The target is an HNH endonuclease.

Target sequence: MDKYDHFKLKIDAKPSLFHKQTVRKAVGVALWGKIRKEVLQNCEPTSCSICGYQPHNDQTHRLHVHEKEEYDFENIVVKLTDLDLICVNCHAFHHFGFTQLKASKEKMKELKQHFITVNKCTIDEFEEYRKSLIFKRRPQGQKEVVKINSELSFQDILFGNCKVRYAIAGNIPLKELIIERLKQKGVYYEYN

Starting binder sequence: MVVMKTPVGNDLVIVVSKQKDGTYTVSVESISDDSDEKITIGTGLTLEEAERLVERLEEKFKFL

Modelled complex:
Amino acid sequence: MDKYDHFKLKIDAKPSLFHKQTVRKAVGVALWGKIRKEVLQNCEPTSCSICGYQPHNDQTHRLHVHEKEEYDFENIVVKLTDLDLICVNCHAFHHFGFTQLKASKEKMKELKQHFITVNKCTIDEFEEYRKSLIFKRRPQGQKEVVKINSELSFQDILFGNCKVRYAIAGNIPLKELIIERLKQKGVYYEYN
Amino acid sequence: MVVMKTPVGNDLVIVVSKQKDGTYTVSVESISDDSDEKITIGTGLTLEEAERLVERLEEKFKFL
């Protein structure tokens, strides 16, 4: 949304076609652990990239490594473009629908105040933003896939019969190891 | 085995899974979160019962 482009903290949108399809899952726990260590070591200060929260040195588990992704519906590719550190409160907005189902009323008030503080906005602006996303995104990903790639059936999309591949862009730690692992699994996509 | 996924709201997917005993389970997952976390809504269902439950959940969650 052009109106909300200035928000530092945004509610994430991922097309359902790519549900559970991430580089993190594709490379596995061992390599992802190495990637996480590298991201933590290279971040100075070790802090949330959105709100600036800085945990004590023995509490770095309170920061998540968040994958920034772009989606190529024509080639059915998830493109990893960046890795950021984000705190648990900012992370909750990257899956806000699920957060709304799980969080207590008290936690939800805390999260809304966090959003308001980070974005320097009002509660009314938050609610307007949230409503704008509901109407814009429902069911946006499915329609976009159908328009771009007419060879895919609806069932292929829903049940993952289309093989998802991964591209790596940007300055990603351990990029060569990630690419090697994706190639070993036959899921690496290279743009020409 | 997953037999149906129905996206709803901003970030949710309703998942229907067939169990080894031939019954169906309906659960809700986040689209954006790649954890294995889910909320189980119904178990031991016939396919028809699962489909009706999905319809109710679509209405319930459409603005989440």

All structures and changes in binding described here are computed predictions, not measurements.

## Design 1

What would you expect if the starting binder were given M to L at position 4 and K to E at position 62?

Expect weaker binding, so the starting design remains the current lead. Strand position 4 only grazes target F159 with either side chain. On the binder's helix, E62 forms a salt bridge with target R138, which K62 merely brushes. Elsewhere, binder D34 loses a hydrogen bond to target T22 and packing against K25, which may outweigh the new charge pair.

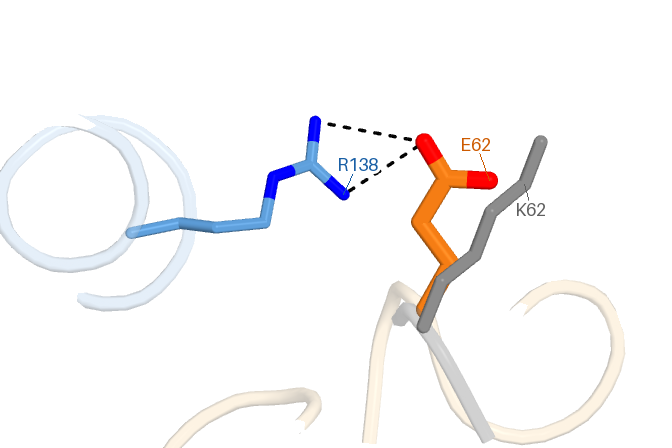
K to E at position 62, with the old side chain in gray, the new one in orange and target R138 in blue. Only one of the repeated predictions is pictured each time, with dashes for its possible hydrogen bonds; the text follows the consensus of the predictions, so the two can differ.

## Design 2

Weaker or stronger: the binder with V to I at position 13?

Stronger, by prediction, and this becomes the current lead. Both side chains rest against target H19 from the binder's second strand, and the larger isoleucine may fit the ring more snugly. Nearby, binder D11 gains a hydrogen bond to the backbone of target G97.

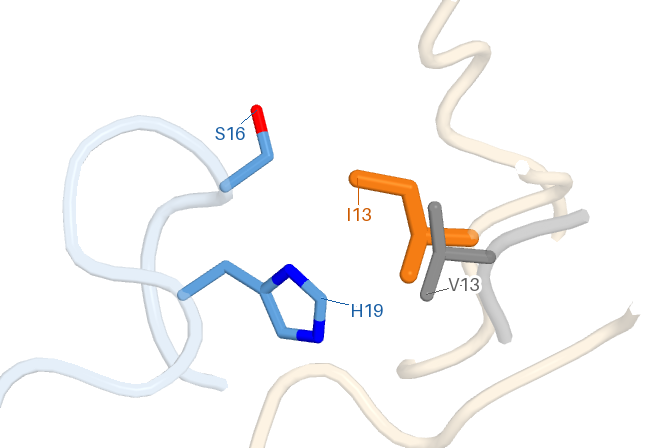
V to I at position 13, with target S16 and H19.

## Design 3

What consequence does S to E at position 30 have for binding?

Predicted binding becomes much weaker, and the mutation is dropped. This loop residue keeps its contacts with target H19 and F98, and adds packing and a hydrogen bond with H95. However, binder D33 loses its own packing on that histidine, while binder S32 and D34 lose hydrogen bonds. Despite gains elsewhere, the longer, charged side chain seems to unsettle the loop.

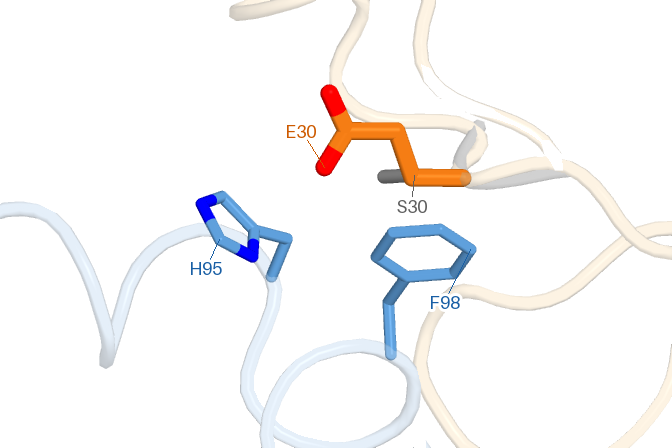
S to E at position 30, with target H95 and F98.

## Design 4

Would you expect K to E at position 62, on its own, to help the binder engage the target?

No, it is predicted to hinder engagement, and the current lead stands. The salt bridge with target R138 forms again, but binder D11 loses its hydrogen bond to target G97. Both designs with E62 fare worse, perhaps because the charge pair does not repay the cost of shedding water.

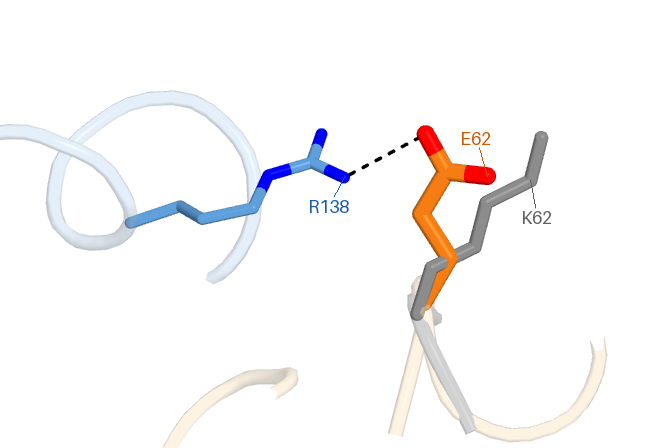
K to E at position 62, with target R138.

## Design 5

Would you expect D to L at position 33 to destabilise the binder–target complex?

No, the modelled complex is stabilised, and this becomes the current lead. The aspartate in this loop lies against target H95, whereas leucine reaches both H95 and F98. A nonpolar side chain plausibly suits these rings better than a charged one. Next door, binder D34 trades a backbone hydrogen bond with target K25 for a salt bridge.

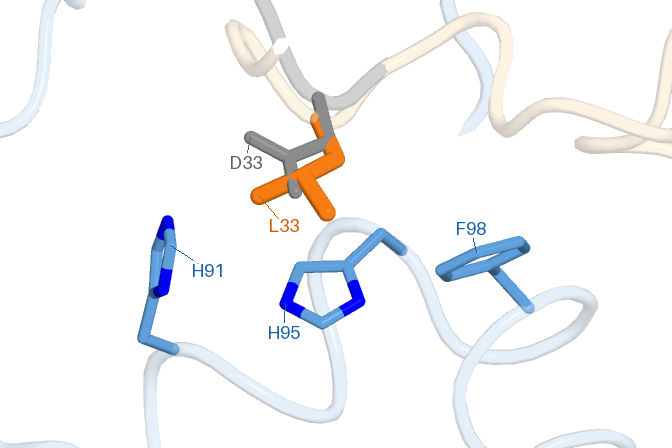
D to L at position 33, with target H91, H95 and F98.

## Design 6

What would you expect from combining K to A at position 5, P to V at position 7 and N to L at position 10?

Expect stronger binding, and all three mutations join the current lead. In the binder's loop, N10 leans on target R138, while L10 settles among the hydrophobic target residues I11, F96, L133 and I134.

On the first strand, position 5 gives up a hydrogen bond to target H19 for packing on F154 and a backbone pairing with V146. Position 7 leaves target S16 and Q142 to lie against R138 and pair with the backbone of E144, possibly helped by valine having the amide hydrogen that proline lacks. This design cannot separate the mutations' contributions.

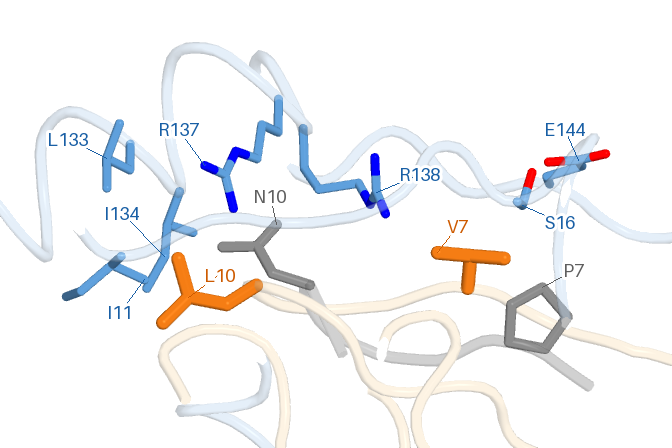
N to L at position 10 and P to V at position 7, with target I11, S16, L133, I134, R137, R138 and E144.

## Design 7

Weaker or stronger: the binder with S to T at position 32 and L to K at position 64?

Neither: predicted binding is about the same, and the current lead is kept. Binder T32 spreads onto target D12, A13 and K14, shifting its hydrogen bond from the backbone of K14 to that of H94. At the binder's tail, lysine gives up leucine's packing on target Q100 and L101 for a backbone hydrogen bond to Q100. Gains and losses may cancel.

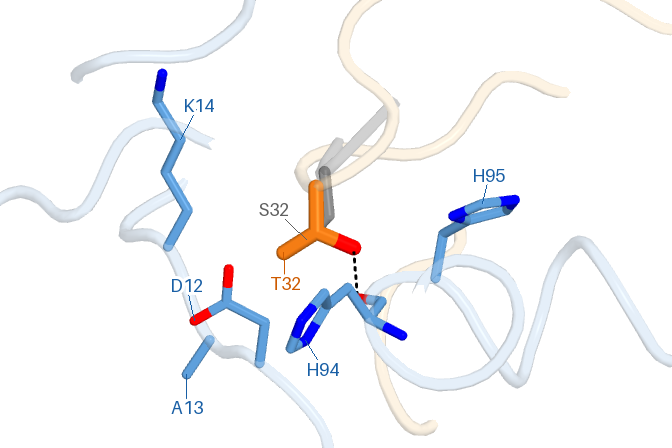
S to T at position 32, with target D12, A13, K14, H94 and H95.

## Design 8

What happens to binding with V to Y at position 3 and I to W at position 39?

Computed binding becomes weaker, and neither mutation is kept. On the fourth strand, binder I39 fits against target F98, L101 and K102, but tryptophan retains only L101, suggesting it is too bulky. On the first strand, position 3 loses its backbone pairing with target I148. Either loss could be responsible.

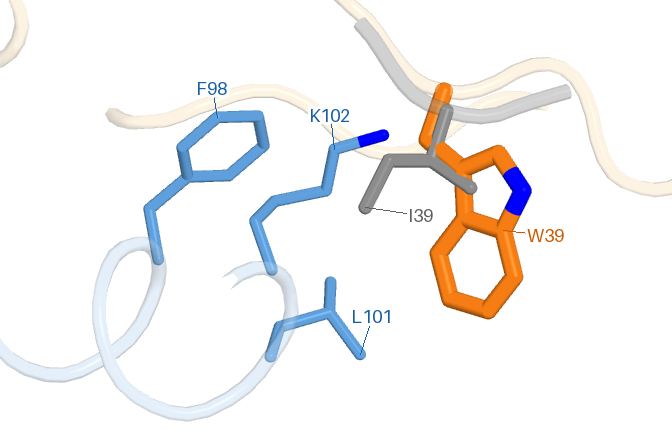
I to W at position 39, with target F98, L101 and K102.

## Design 9

Would you expect S to D at position 35, together with I to F at position 41, to help the binder engage the target?

Yes, the pair is predicted to help, and both enter the current lead. Direct contacts do not explain why: loop residue D35 only skims target K20 and R24, and strand position 41 has no lasting target contact before or after. Attraction to those positive residues may contribute, as may the new contacts made by binder S32 and D34.

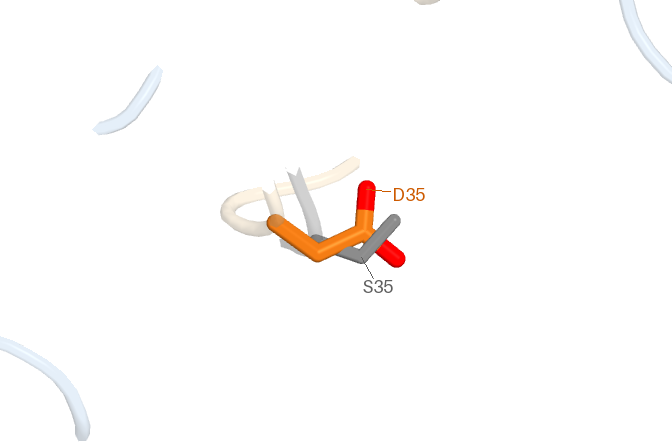
S to D at position 35, with no target residue near enough to be drawn.

## Design 10

Would you expect M to Q at position 1, V to M at position 3 and L to T at position 12 to destabilise the complex?

Yes, the modelled complex is greatly destabilised, and all three are discarded. Positions 1 and 3 have little or no target contact either way. On the second strand, binder L12 nestles against target G97, F98 and L101, which the smaller, more polar threonine scarcely reaches. That loss is the likeliest cause, although it is not tested alone.

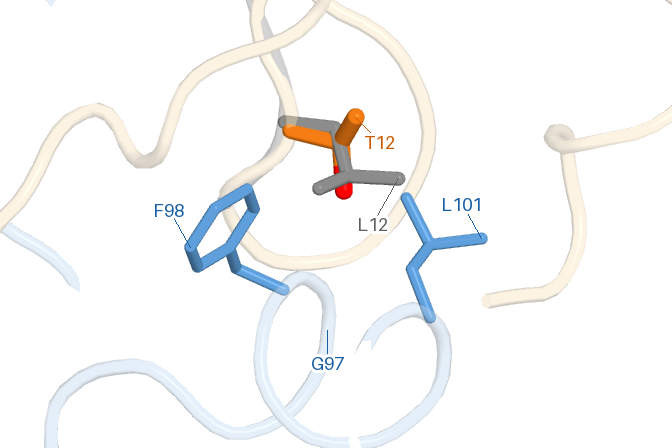
L to T at position 12, with target G97, F98 and L101.

## Design 11

What would you expect if L to W at position 10 were applied to the binder?

Expect weaker binding, so leucine stays. Tryptophan still touches target I11 and L133, but leaves F96 and I134 for D12, A13 and R137. Binder F63 also loses its hold on target R130 and I134. The large ring apparently fits this hydrophobic patch less well.

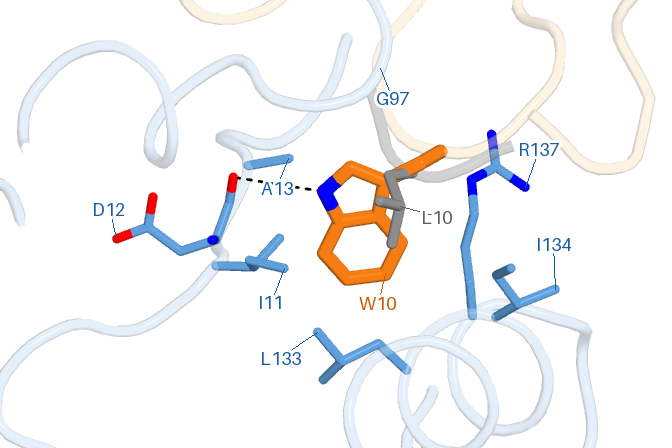
L to W at position 10, with target I11, D12, A13, G97, L133, I134 and R137.

## Design 12

Weaker or stronger: the binder with I to V at position 39?

Neither, according to the prediction, so the current lead is unchanged. Valine meets the same target residues as isoleucine: F98, L101 and K102. Binder V28 gains contact with target L101 as binder L12 loses it. A slightly smaller nonpolar side chain seems sufficient here.

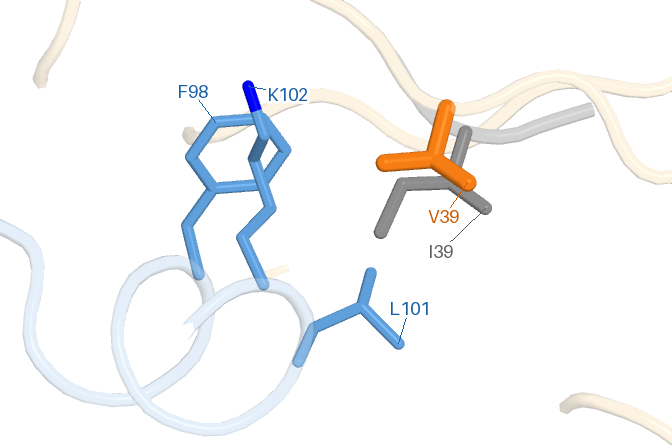
I to V at position 39, with target F98, L101 and K102.

## Design 13

What consequence do A to K at position 5 and L to I at position 10 have for binding?

Predicted binding becomes weaker, and both are set aside. Binder I10 keeps target I11, L133 and I134 but misses F96, perhaps because isoleucine branches closer to the backbone. Position 5 moves from target F154 to F159, and binder I31 loses a backbone hydrogen bond to target H19. Either mutation could account for the decline.

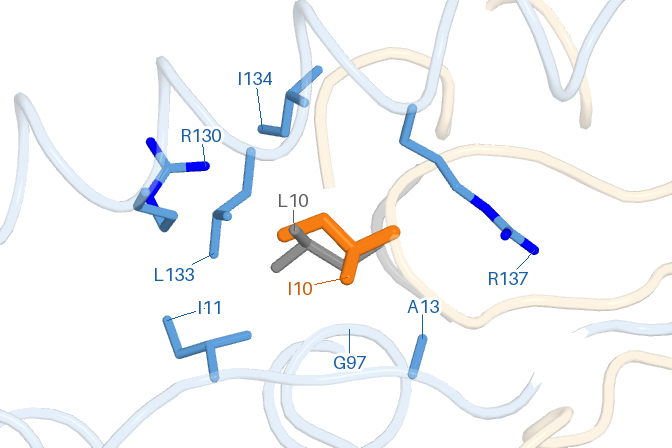
L to I at position 10, with target I11, A13, G97, R130, L133, I134 and R137.

## Design 14

Would you expect L to Q at position 10 and L to D at position 33 to help the binder engage the target?

No, they are predicted to hinder engagement severely, and both leucines stay. Of the target's hydrophobic patch, polar Q10 retains only I11. Binder D33 loses leucine's packing on target H95 and F98 and, despite a backbone hydrogen bond to R24, sits near the target's negatively charged E67 and E69. Lost packing and charge repulsion probably both contribute.

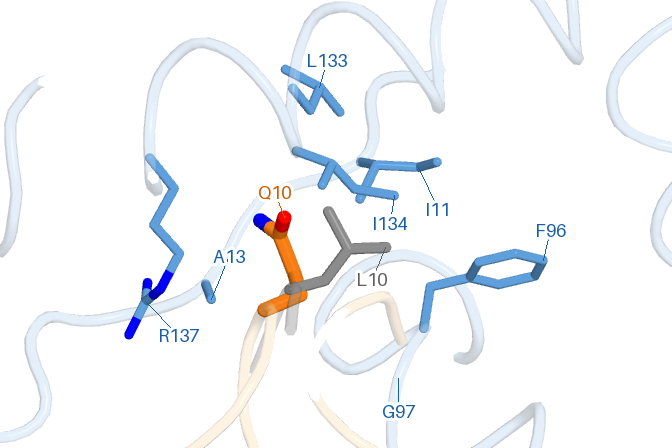
L to Q at position 10, with target I11, A13, F96, G97, L133, I134 and R137.

## Design 15

Would you expect L to F at position 33 and F to V at position 61 to destabilise the complex?

No, computed stability stays about the same, and the current lead is retained. Like leucine, binder F33 lies against target H95 and F98. On the helix, V61 largely loses phenylalanine's contact with target L101, but binder V28 now touches that residue and may compensate.

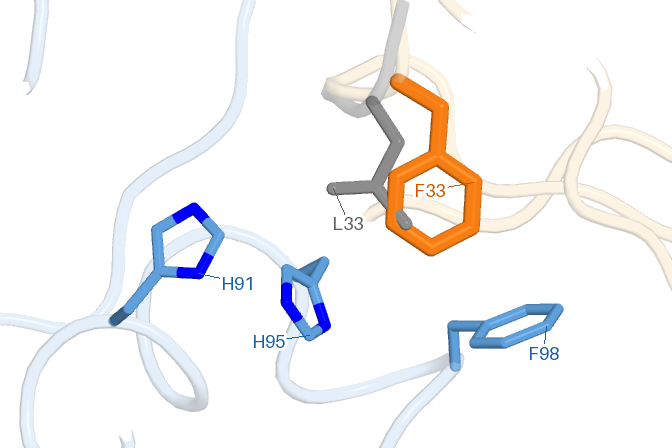
L to F at position 33, with target H91, H95 and F98.

## Design 16

What would you expect from I to M at position 39?

Expect roughly unchanged binding, so isoleucine remains. Flexible methionine preserves the contacts with target F98, L101 and K102. Together with the valine result, this suggests that the site accepts several nonpolar shapes of moderate size.

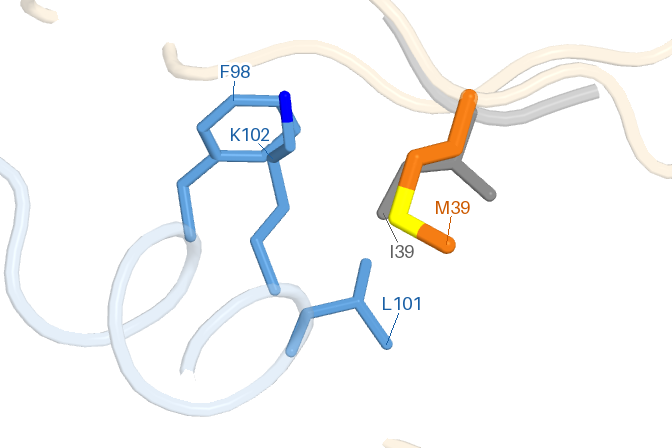
I to M at position 39, with target F98, L101 and K102.

## What the predictions favor

The best design overall is design 9, predicted to bind far more strongly than the starting binder. It carries A5, V7, L10, I13, L33, D35 and F41.

Final binder sequence: MVVMATVVGLDLIIVVSKQKDGTYTVSVESISLDDDEKITFGTGLTLEEAERLVERLEEKFKFL

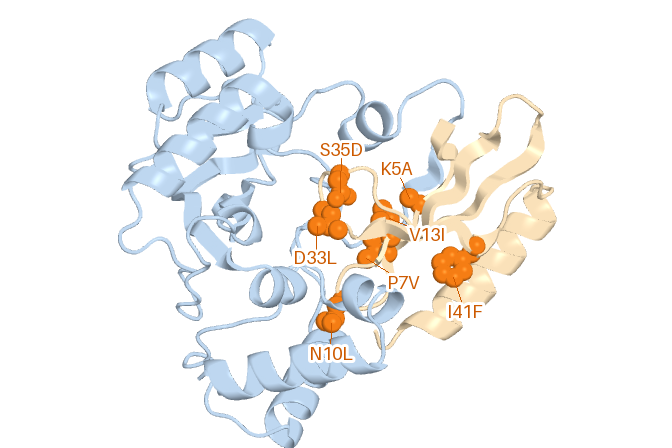
The whole final complex, with the target in pale blue, the binder in pale orange and the side chains that differ from the start as orange spheres.

The predictions favor an interface built on well-fitted hydrophobic side chains. Binder position 10 does best with leucine against target I11, F96, L133 and I134. Binder positions 12, 33 and 39 gather around target F98. Leucine is favored at 12 and 33, with phenylalanine apparently tolerated at 33, while isoleucine, valine or methionine serves at 39. At binder position 13, isoleucine is preferred to valine against target H19.

Around this core, the best model has binder E29, D34, D36 and E37 forming salt bridges with the target's positive residues, and keeps a small serine at position 30. Binder A5 and V7 are supported only in combination with L10, and D35 and F41 only as a pair.

The predictions argue against glutamate at binder positions 30 and 62 and tryptophan at 10. Designs with several mutations also caution against polar residues at 10 and 12 and tryptophan at 39, and aspartate at 33 fares worse than leucine even alone. A new hydrogen bond or salt bridge is no guarantee of better predicted binding, especially when existing contacts are lost along the way.